# Side-chain swaps in a nanobody against a Pacearchaeota serine hydrolase

A loop tyrosine, with a ring for packing and a hydroxyl for hydrogen bonding, marks a site where aromatic and acidic residues lie side by side. The target is a serine hydrolase family protein from Candidatus Pacearchaeota, possibly one domain of it, and the binder is a nanobody (VHH). All structures and outcomes here come from comparing computed models, and none is measured.

Target sequence: MKRVILVHGWGFNPTMNWYPWLKKELEKKGFEVIIPAMPNTNEPDINSWVFKLREFVGRDDGELILIGHSIGCQTIMRFLEKEDYKSKVGKVIFVAGWFKLSNLEDKAVEKIAKPWMNNRIDFNKVKQKISKIIIFLSSNEPYGHVNENKKIFEEKLEAKVIILKNKGHFTEDDGVRKLPEILEFLE

Starting nanobody sequence: QVQLQESGGGLVQAGGSLRLSCAASGTNIRLYNTGWYRQAPGKEREFVATISPNGSINYADSVKGRFTISRDNAKNTVYLQMNSLKPEDTAVYYCAVWSALRYGDKYWGQGTQVTVSS

Co-folded model of the target and the binder:
């Protein structure tokens, strides 16, 4: 029985974007799908988000599928680098994942984002925990660095990176209420 | 610091038109979701129209076909063209911008009054 856990982005909740659509489609395919409501979503904190994800993952699970959106991708990587999760997951899919961001709104946003951008990720530990890694990026990502982030995912995690045309940051405001391209990797 | 200044409100007869403008400073609106909201007396603020960085546009059902949102990135300004106005369109209209990254933290203008007389 395959479990899917989806970690939503900064300021979102489980009922937004393409998340409910994906949950419905995967449940039709027999997946158990959980989308945790992450704590204090307007001021995301690495330790609290990683802890919340750990609570939902529970036991090590070699068939687990982890899906992240934006800062949710960061949460998953920082969860997987921890020694208290020791086995592989079956698959990781990142939507609008990043390591570098430009065009942040103001100093308050920059302060919250700074640990997520600057604190090191142990890519070797993360890679050891994942059987297959698929990344979706947008050609017109408003926070920039599409090719640079692609290169990091490819070189550090040996990920398959797919650039989709004009998806913005993959939000409902970008017109992304469904993401059929992800289903190709969830069969 | 992001600042938004609405203009173009006023009194208009039913069936008439107005064009609202929202000039932004302290940021580049092409990077944000941008939108118009309105609040009639005694009611909650409601969605009217949005335009995203990728150019996707959404309208409330009550204004579809009558209102048009647009954006001029060179002037850092968002517009709302309001045609075929009805008395029920009477409200204070607010411009807002918000991040796709930090979704829940909108920046608001001060609002501009639109009054539609019968």
């Amino acid at each position: 029985m395959k479990r899917v856990i989806l970690v939503h982005g900064w300021g979102f909740n489980p009922t937004m974007n393409w998340y409910p659509w994906l949950k419905k489609e995967l449940e039709k395919k027999g997946f158990e799908v959980i989308i945790p409501a992450m704590p204090n979503t307007n001021e995301p904190d690495i330790n609290s988000w990683v802890f919340k994800l750990r609570e939902f993952v529970g036991r090590d699970d070699g068939e687990l599928i982890l899906i992240g959106h934006s800062i949710g991708c960061q949460t998953i990587m920082r969860f997987l680098e921890k020694e208290d999760y020791k086995s592989k997951v079956g698959k990781v899919i990142f939507v609008a994942g990043w390591f570098k961001l430009s065009n942040l709104e103001d100093k308050a946003v920059e302060k919250i984002a700074k640990p997520w951008m600057n604190n090191r990720i142990d890519f070797n530990k993360v890679k050891q925990k994942i059987s297959k890694i698929i990344i979706f990026l947008s050609s017109n990502e408003p926070y920039g660095h599409v090719n640079e982030n692609k290169k990091i995912f490819e070189e550090k995690l040996e990920a398959k990176v797919i650039i989709l045309k004009n998806k913005g940051h993959f939000t409902e405001d970008d017109g992304v209420r469904k993401l059929p391209e992800i289903l190709e990797f969830l069969e | 610091q992001v600042q938004l200044q609405e203009s173009g409100g006023g009194l208009v007869q039913a069936g008439g038109s107005l064009r609202l403008s929202c000039a932004a400073s302290g940021t580049n609106i092409r990077l944000y979701n941008t939108g118009w909201y309105r609040q009639a007396p005694g009611k909650e603020r409601e969605f009217v129209a949005t335009i995203s960085p990728n150019g996707s546009i959404n309208y409330a059902d009550s204004v579809k076909g009558r209102f048009t949102i647009s954006r001029d990135n060179a002037k850092n300004t968002v517009y709302l063209q309001m045609n075929s106005l009805k008395p029920e369109d009477t409200a204070v209209y607010y411009c807002a911008v918000w991040s796709a990254l930090r979704y829940g933290d909108k920046y608001w203008g001060q609002g501009t009054q639109v009054t539609v007389s019968s």

Numbering is sequential along each chain and follows no antibody scheme. In the starting model, the binder's CDR3 lies against target Tyr143, Trp10 and Glu105. CDR1 reaches target Asn103, Glu105 and Asp173, while CDR2 meets target Asp174. Each mutant is made from, and compared with, the best design so far, called the parent.

## A100D

The binder with A100D is predicted to be a weaker hit than the parent. Binder Ala100, in CDR3, hydrogen bonds through its backbone to target Tyr143. With aspartate there, the model finds no reliable placement for the nanobody, so the new contacts are unknown. The added bulk may fit poorly, and the negative charge may be unwelcome near target Asp174. The swap is dropped.

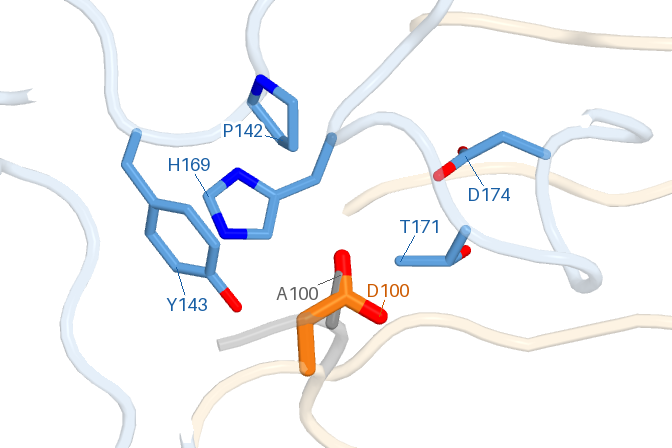
Close-up of A100D, with the old side chain in gray, the new one in orange, and target residues including Tyr143, His169 and Asp174 in blue. Only one of the repeated predictions is pictured each time, with dashes for its possible hydrogen bonds; only those that persist from model to model count as bonds in the text.

## N33Q

For N33Q, the computed outcome is flat for binding. Binder Asn33, in CDR1, touches target Asp173 and hydrogen bonds to it. Glutamine, longer by a methylene, rests on target Pro142 instead, while binder Tyr37 gains a hydrogen bond to the backbone of target Asp173. These changes may offset each other, and the parent is kept.

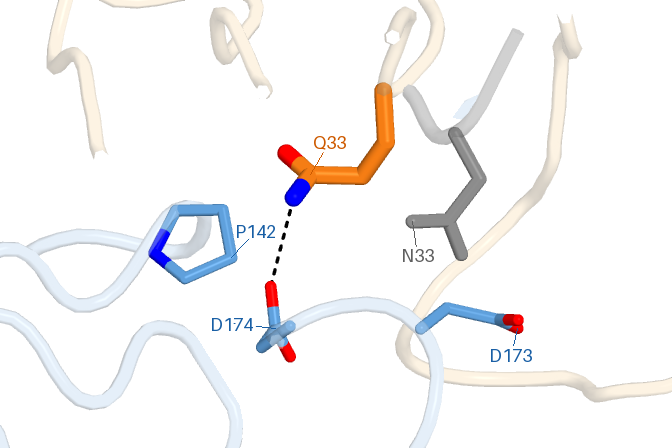
Close-up of N33Q with target Pro142, Asp173 and Asp174.

## L101M

L101M is predicted to preserve affinity for the target. Binder Leu101, in CDR3, sits against target Trp10 and Tyr143, with a backbone hydrogen bond to the latter. Methionine retains these contacts and also reaches the target's own Leu101, and binder Arg102 gains a salt bridge with target Asp106. This aromatic patch seems to accept either hydrophobic side chain. The extra contacts bring no clear advantage, so leucine stays.

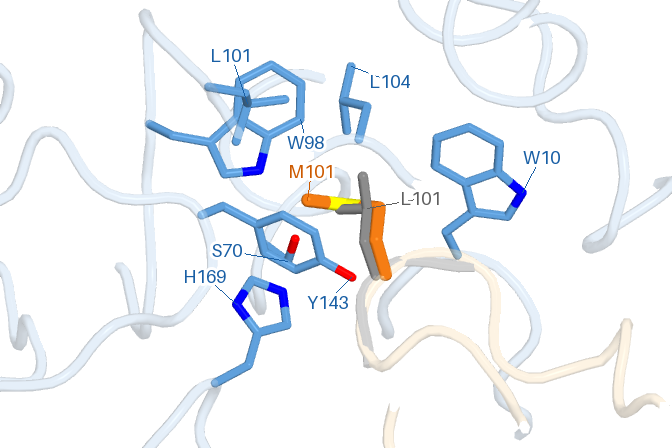
Close-up of L101M among target residues including Trp10, Trp98, Leu101 and Tyr143.

## N54K and A100G

The mutant with N54K and A100G is modelled as a weaker hit than the parent. Binder Asn54, in CDR2, hydrogen bonds to the backbone of target Asn166 and Asp174, and binder Ala100 bonds to target Tyr143. The mutant yields no dependable complex. Lysine may fail to reproduce the short amide's bonds, or glycine may loosen CDR3, but the two effects cannot be separated. Neither swap is kept.

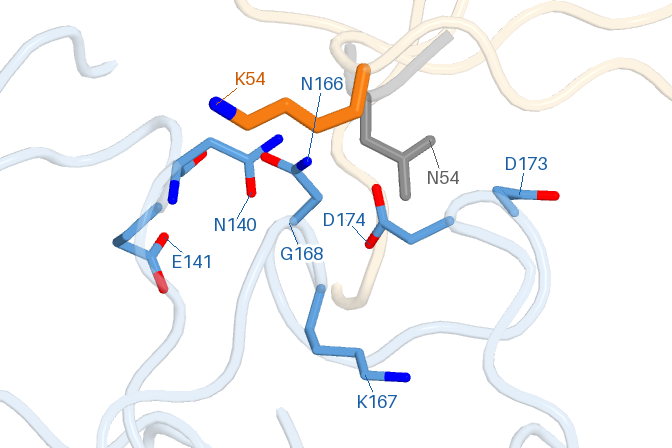
Close-up of N54K, laid onto the earlier design's pose, with target residues including Asn140, Asn166 and Asp174.

## R102A and Y103P

R102A with Y103P gives a computed outcome that is negative for binding. In the parent's CDR3, Arg102 contacts target Trp10 and Val109. Binder Tyr103 covers target Gly11, Phe12 and Met16, and forms a main-chain hydrogen bond with target Trp10. The mutant's position is too uncertain for contacts to be read. Proline lacks a backbone NH and restricts loop geometry, which could disrupt that bond, although this pair alone cannot assign the loss. The parent stands.

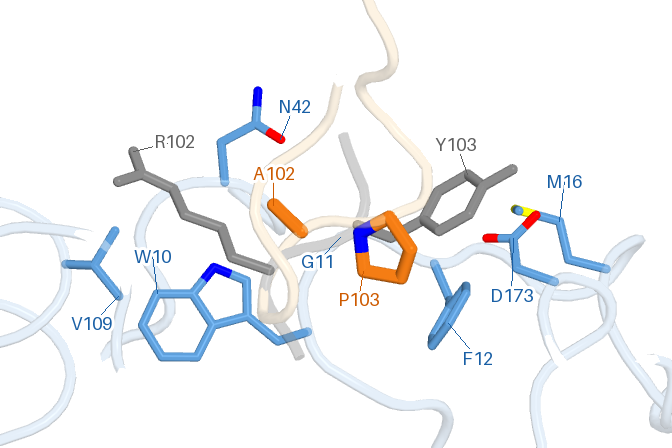
Close-up of R102A and Y103P with target residues including Trp10, Phe12, Met16 and Val109.

## P53L and R102L

Together, P53L and R102L are predicted to reduce affinity relative to the parent. Binder Pro53, in CDR2, only grazes target Asp174, while binder Arg102 lies on target Trp10 and Val109. Leucine might seem suited to those two hydrophobic residues, yet the model does not settle on a binding mode. No contacts are available to explain the result, and both swaps are discarded.

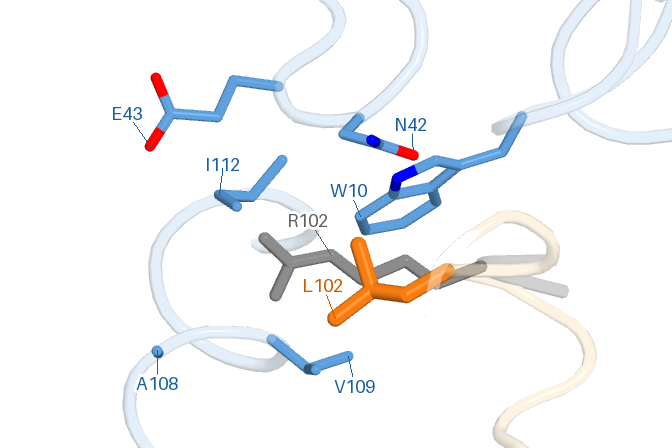
Close-up of R102L with target residues including Trp10, Asn42 and Val109.

## N58P and R102K

The binder with N58P and R102K is expected to be a weaker hit than the parent. Binder Asn58, in CDR2, has no lasting contact with the target. Lysine at binder position 102 preserves the charge and much of the length that arginine presents to target Trp10 and Val109. The mutant nevertheless docks unreliably. Proline could distort the strand leaving CDR2, but either swap may be responsible, and neither is retained.

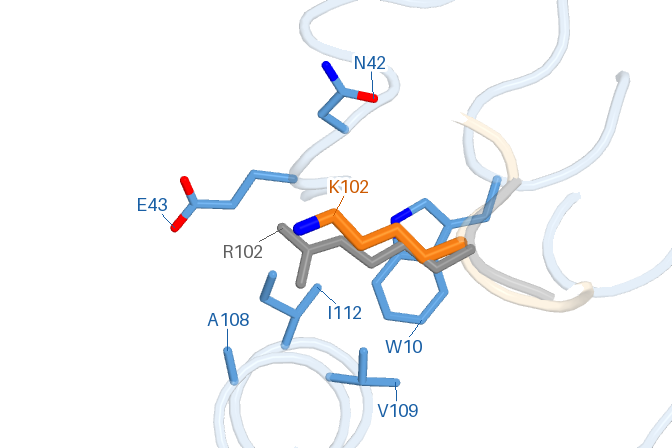
Close-up of R102K with target residues including Trp10, Glu43 and Val109.

## R102A

For R102A alone, the computed outcome is positive for binding. Alanine at this CDR3 position touches target Trp10 and Val109, just as arginine does. The long, charged side chain thus appears unnecessary, and removing it may spare the cost of confining a flexible group. The result also points to Y103P as the damaging swap in the earlier pair. The R102A mutant becomes the parent.

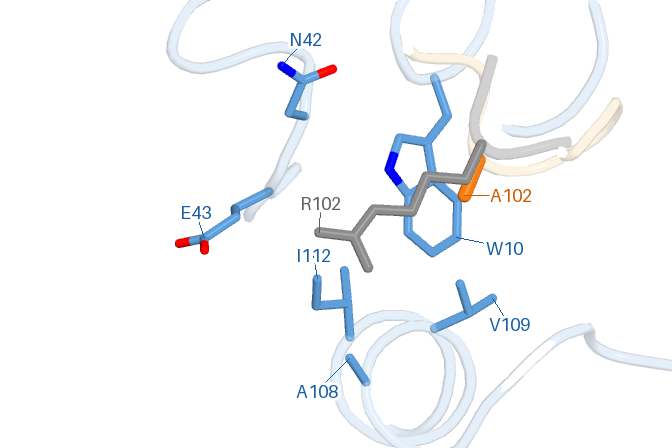
Close-up of R102A with target residues including Trp10, Val109 and Ile112.

## A100Y

A100Y, compared with the new parent, is predicted to lower affinity. Binder Ala100 fits against target Tyr143 and His169. Tyrosine keeps these contacts and the backbone bond to target Tyr143, extends to target Phe12 and Asp173, and hydrogen bonds to target Thr171 and Asp174. Binder Tyr32, Thr50 and Asn58 also gain hydrogen bonds.

However, binder Leu101 leaves target Trp98, and binder Tyr103 loses its main-chain bond with target Trp10. The large ring probably shifts CDR3, at a cost that the added contacts do not repay. Alanine stays.

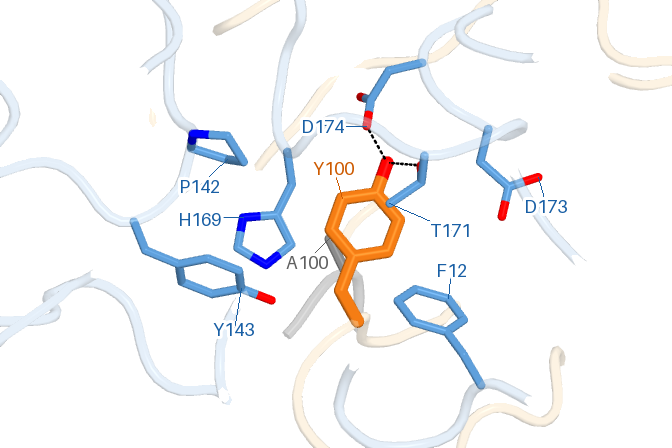
Close-up of A100Y with target residues including Phe12, Tyr143, His169, Thr171 and Asp174.

## P53R and Y103R

The mutant with P53R and Y103R is predicted to be a far stronger hit than the parent. In CDR2, the parent's Pro53 simply touches target Asn103. Arginine there forms a salt bridge with target Glu105, hydrogen bonds to target Tyr143 and the backbone of target Asn103, and lies along target Pro142 and Tyr143.

In CDR3, binder Arg103 keeps the tyrosine's main-chain bond with target Trp10 and its packing against target Gly11, Phe12 and Met16. It adds a salt bridge with target Asp173. Each arginine thus pairs a nonpolar stem with a charge suited to this acidic site, which plausibly explains the gain, though their separate shares are unknown. Both are carried forward.

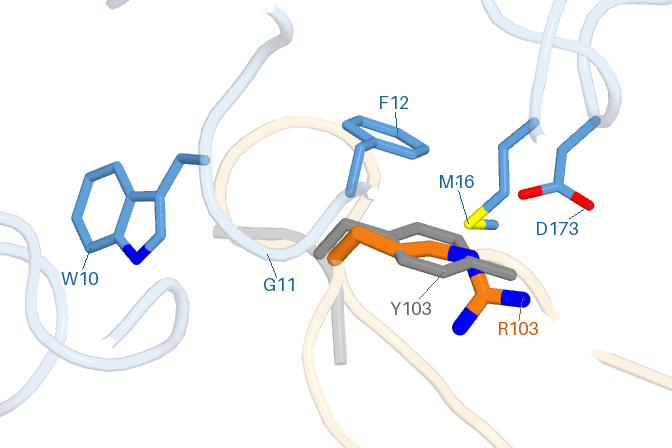
Close-up of Y103R with target Trp10, Gly11, Phe12, Met16 and Asp173.

## S99F

The computed outcome of S99F is strongly negative for binding. Binder Ser99, in CDR3, hydrogen bonds to target Glu105. Phenylalanine cannot make that side-chain bond and instead presses against target Glu105, Asp106 and Val109. Binder Ala102 loses target Val109, and binder Arg103 loses target Gly11. Binder Leu101 gains contact with target His169, and binder Arg103 gains a salt bridge with target Glu172, but these do not compensate. A bulky nonpolar ring beside carboxylates is the likely problem, and serine is retained.

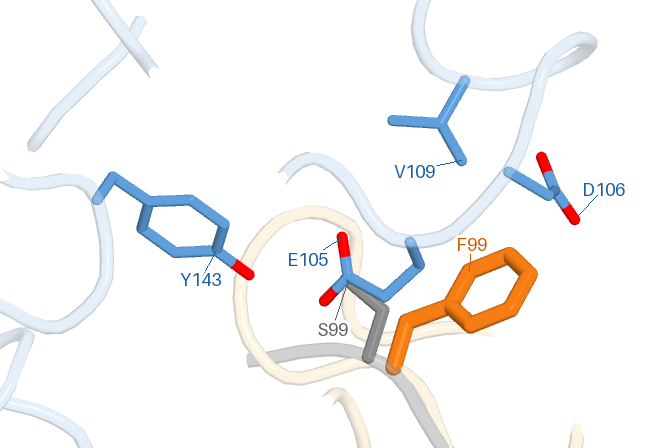
Close-up of S99F with target Glu105, Asp106, Val109 and Tyr143.

## N28T and S99F

N28T combined with S99F is predicted to reduce affinity greatly. Binder position 28, in CDR1, makes no persistent target contact as either asparagine or threonine. Binder Phe99 again touches target Glu105 without the serine's hydrogen bond. Binder Leu101 gains a backbone bond to that glutamate, but binder Tyr32 loses contact with it and binder Ala102 leaves target Val109. Since S99F alone also causes a large loss, it is the probable cause here. The parent is unchanged.

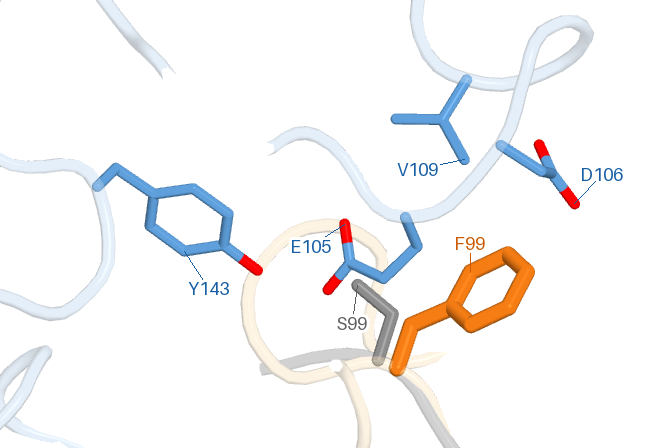
Close-up of S99F in the mutant that also carries N28T, with target Glu105, Asp106, Val109 and Tyr143.

## N54V and D105L

The binder with N54V and D105L is modelled as a stronger hit than the parent. In this parent, CDR2 residue Asn54 hydrogen bonds to the backbone of target Asn140 and touches target Pro142. Valine gives up the bond and nestles against target Asn140, Pro142 and Gly168. Nearby, binder Ser52 and Ser56 gain hydrogen bonds to target Asp174, the latter through the target's backbone.

In CDR3, binder Asp105 only brushes target Asn42, and leucine is similarly peripheral, skimming target Glu105, Asp106 and Val109. Binder Ala102 loses contact with target Val109. The gain could reflect better CDR2 packing, removal of a negative charge near an acidic surface, or both. The pair passes into the parent.

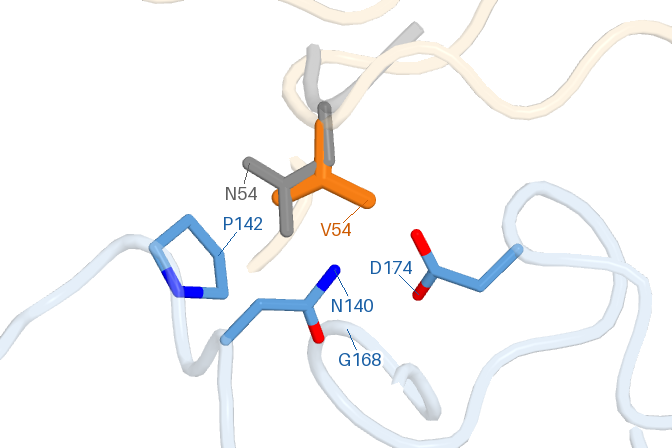
Close-up of N54V with target Asn140, Pro142, Gly168 and Asp174.

## S52D and A100R

For S52D with A100R, the computed outcome is sharply negative for binding. Binder Ser52, in CDR2, hydrogen bonds to target Asp174, and the backbone of binder Ala100 bonds to target Glu105 and Tyr143. The mutant has no trustworthy modelled pose. Aspartate would set one carboxylate against another, while arginine may be too large for position 100 despite its complementary charge. Either could account for the loss, and both are dropped.

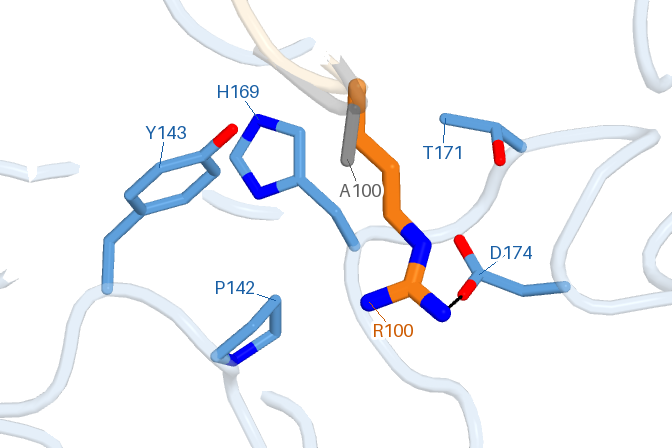
Close-up of A100R with target residues including Tyr143, His169 and Asp174.

## A100D and A102Y

Relative to the parent, A100D with A102Y is predicted to weaken binding greatly. Binder Asp100 loses the alanine's packing on target Tyr143 and its backbone bonds, and sits close to the like charges of target Asp173 and Asp174. Binder Tyr102 contacts target Asn42 and Val109, whereas alanine rests on target Trp10. In CDR2, Arg53 loses its hydrogen bonds to target Tyr143 and the backbone of target Pro142, and binder Val54 leaves target Asn140. Repulsion agrees with the loss from A100D alone, although the tyrosine may contribute. Neither swap is kept.

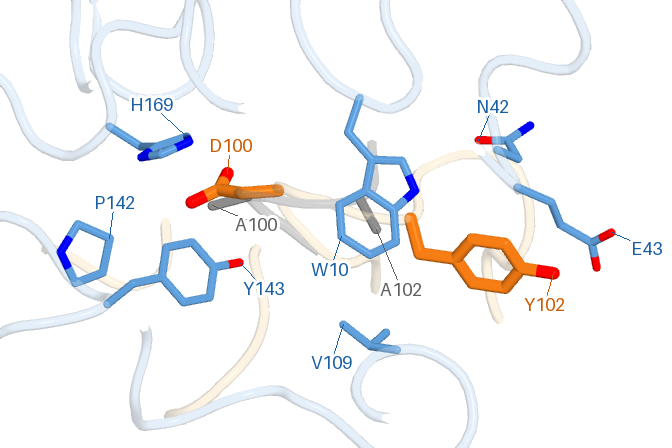
Close-up of A100D and A102Y with target residues including Trp10, Asn42, Val109 and Tyr143.

## The best design

The best design carries P53R, N54V, R102A, Y103R and D105L. Its interface is modelled with confidence, and it is predicted to bind far better than the starting nanobody.

Final nanobody sequence: QVQLQESGGGLVQAGGSLRLSCAASGTNIRLYNTGWYRQAPGKEREFVATISRVGSINYADSVKGRFTISRDNAKNTVYLQMNSLKPEDTAVYYCAVWSALARGLKYWGQGTQVTVSS

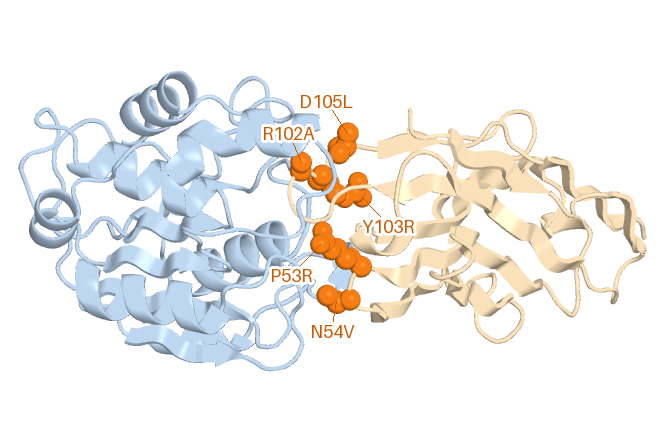
The whole final complex, with the target in pale blue, the binder in pale orange, and side chains that differ from the start as orange spheres.

## What the predictions favor

The predictions favor a CDR3 that holds its backbone against target Tyr143, Glu105 and Trp10. Binder position 99 suits a small hydrogen-bonding residue such as serine. Alanine is best among the residues tried at binder positions 100 and 102. Between them, position 101 takes leucine or methionine against the target's aromatic rings.

Around this core, the acidic target favors long, positive side chains where they reach a carboxylate. Binder Arg53 meets target Glu105 and binder Arg103 meets target Asp173, a benefit seen only for the pair. Binder Asn33 and Trp98 also hydrogen bond to target Asp173, although glutamine is tolerated at position 33, and binder Ser52 and Ser56 engage target Asp174. Valine at binder position 54, beside target Pro142, and leucine at binder position 105 are likewise favored as a pair.

The models argue against large rings at binder positions 99 and 100, negative charge near target Asp173 and Asp174, and proline at binder position 103. Extra contacts are not expected to help when they displace CDR3 from its backbone hydrogen bonds.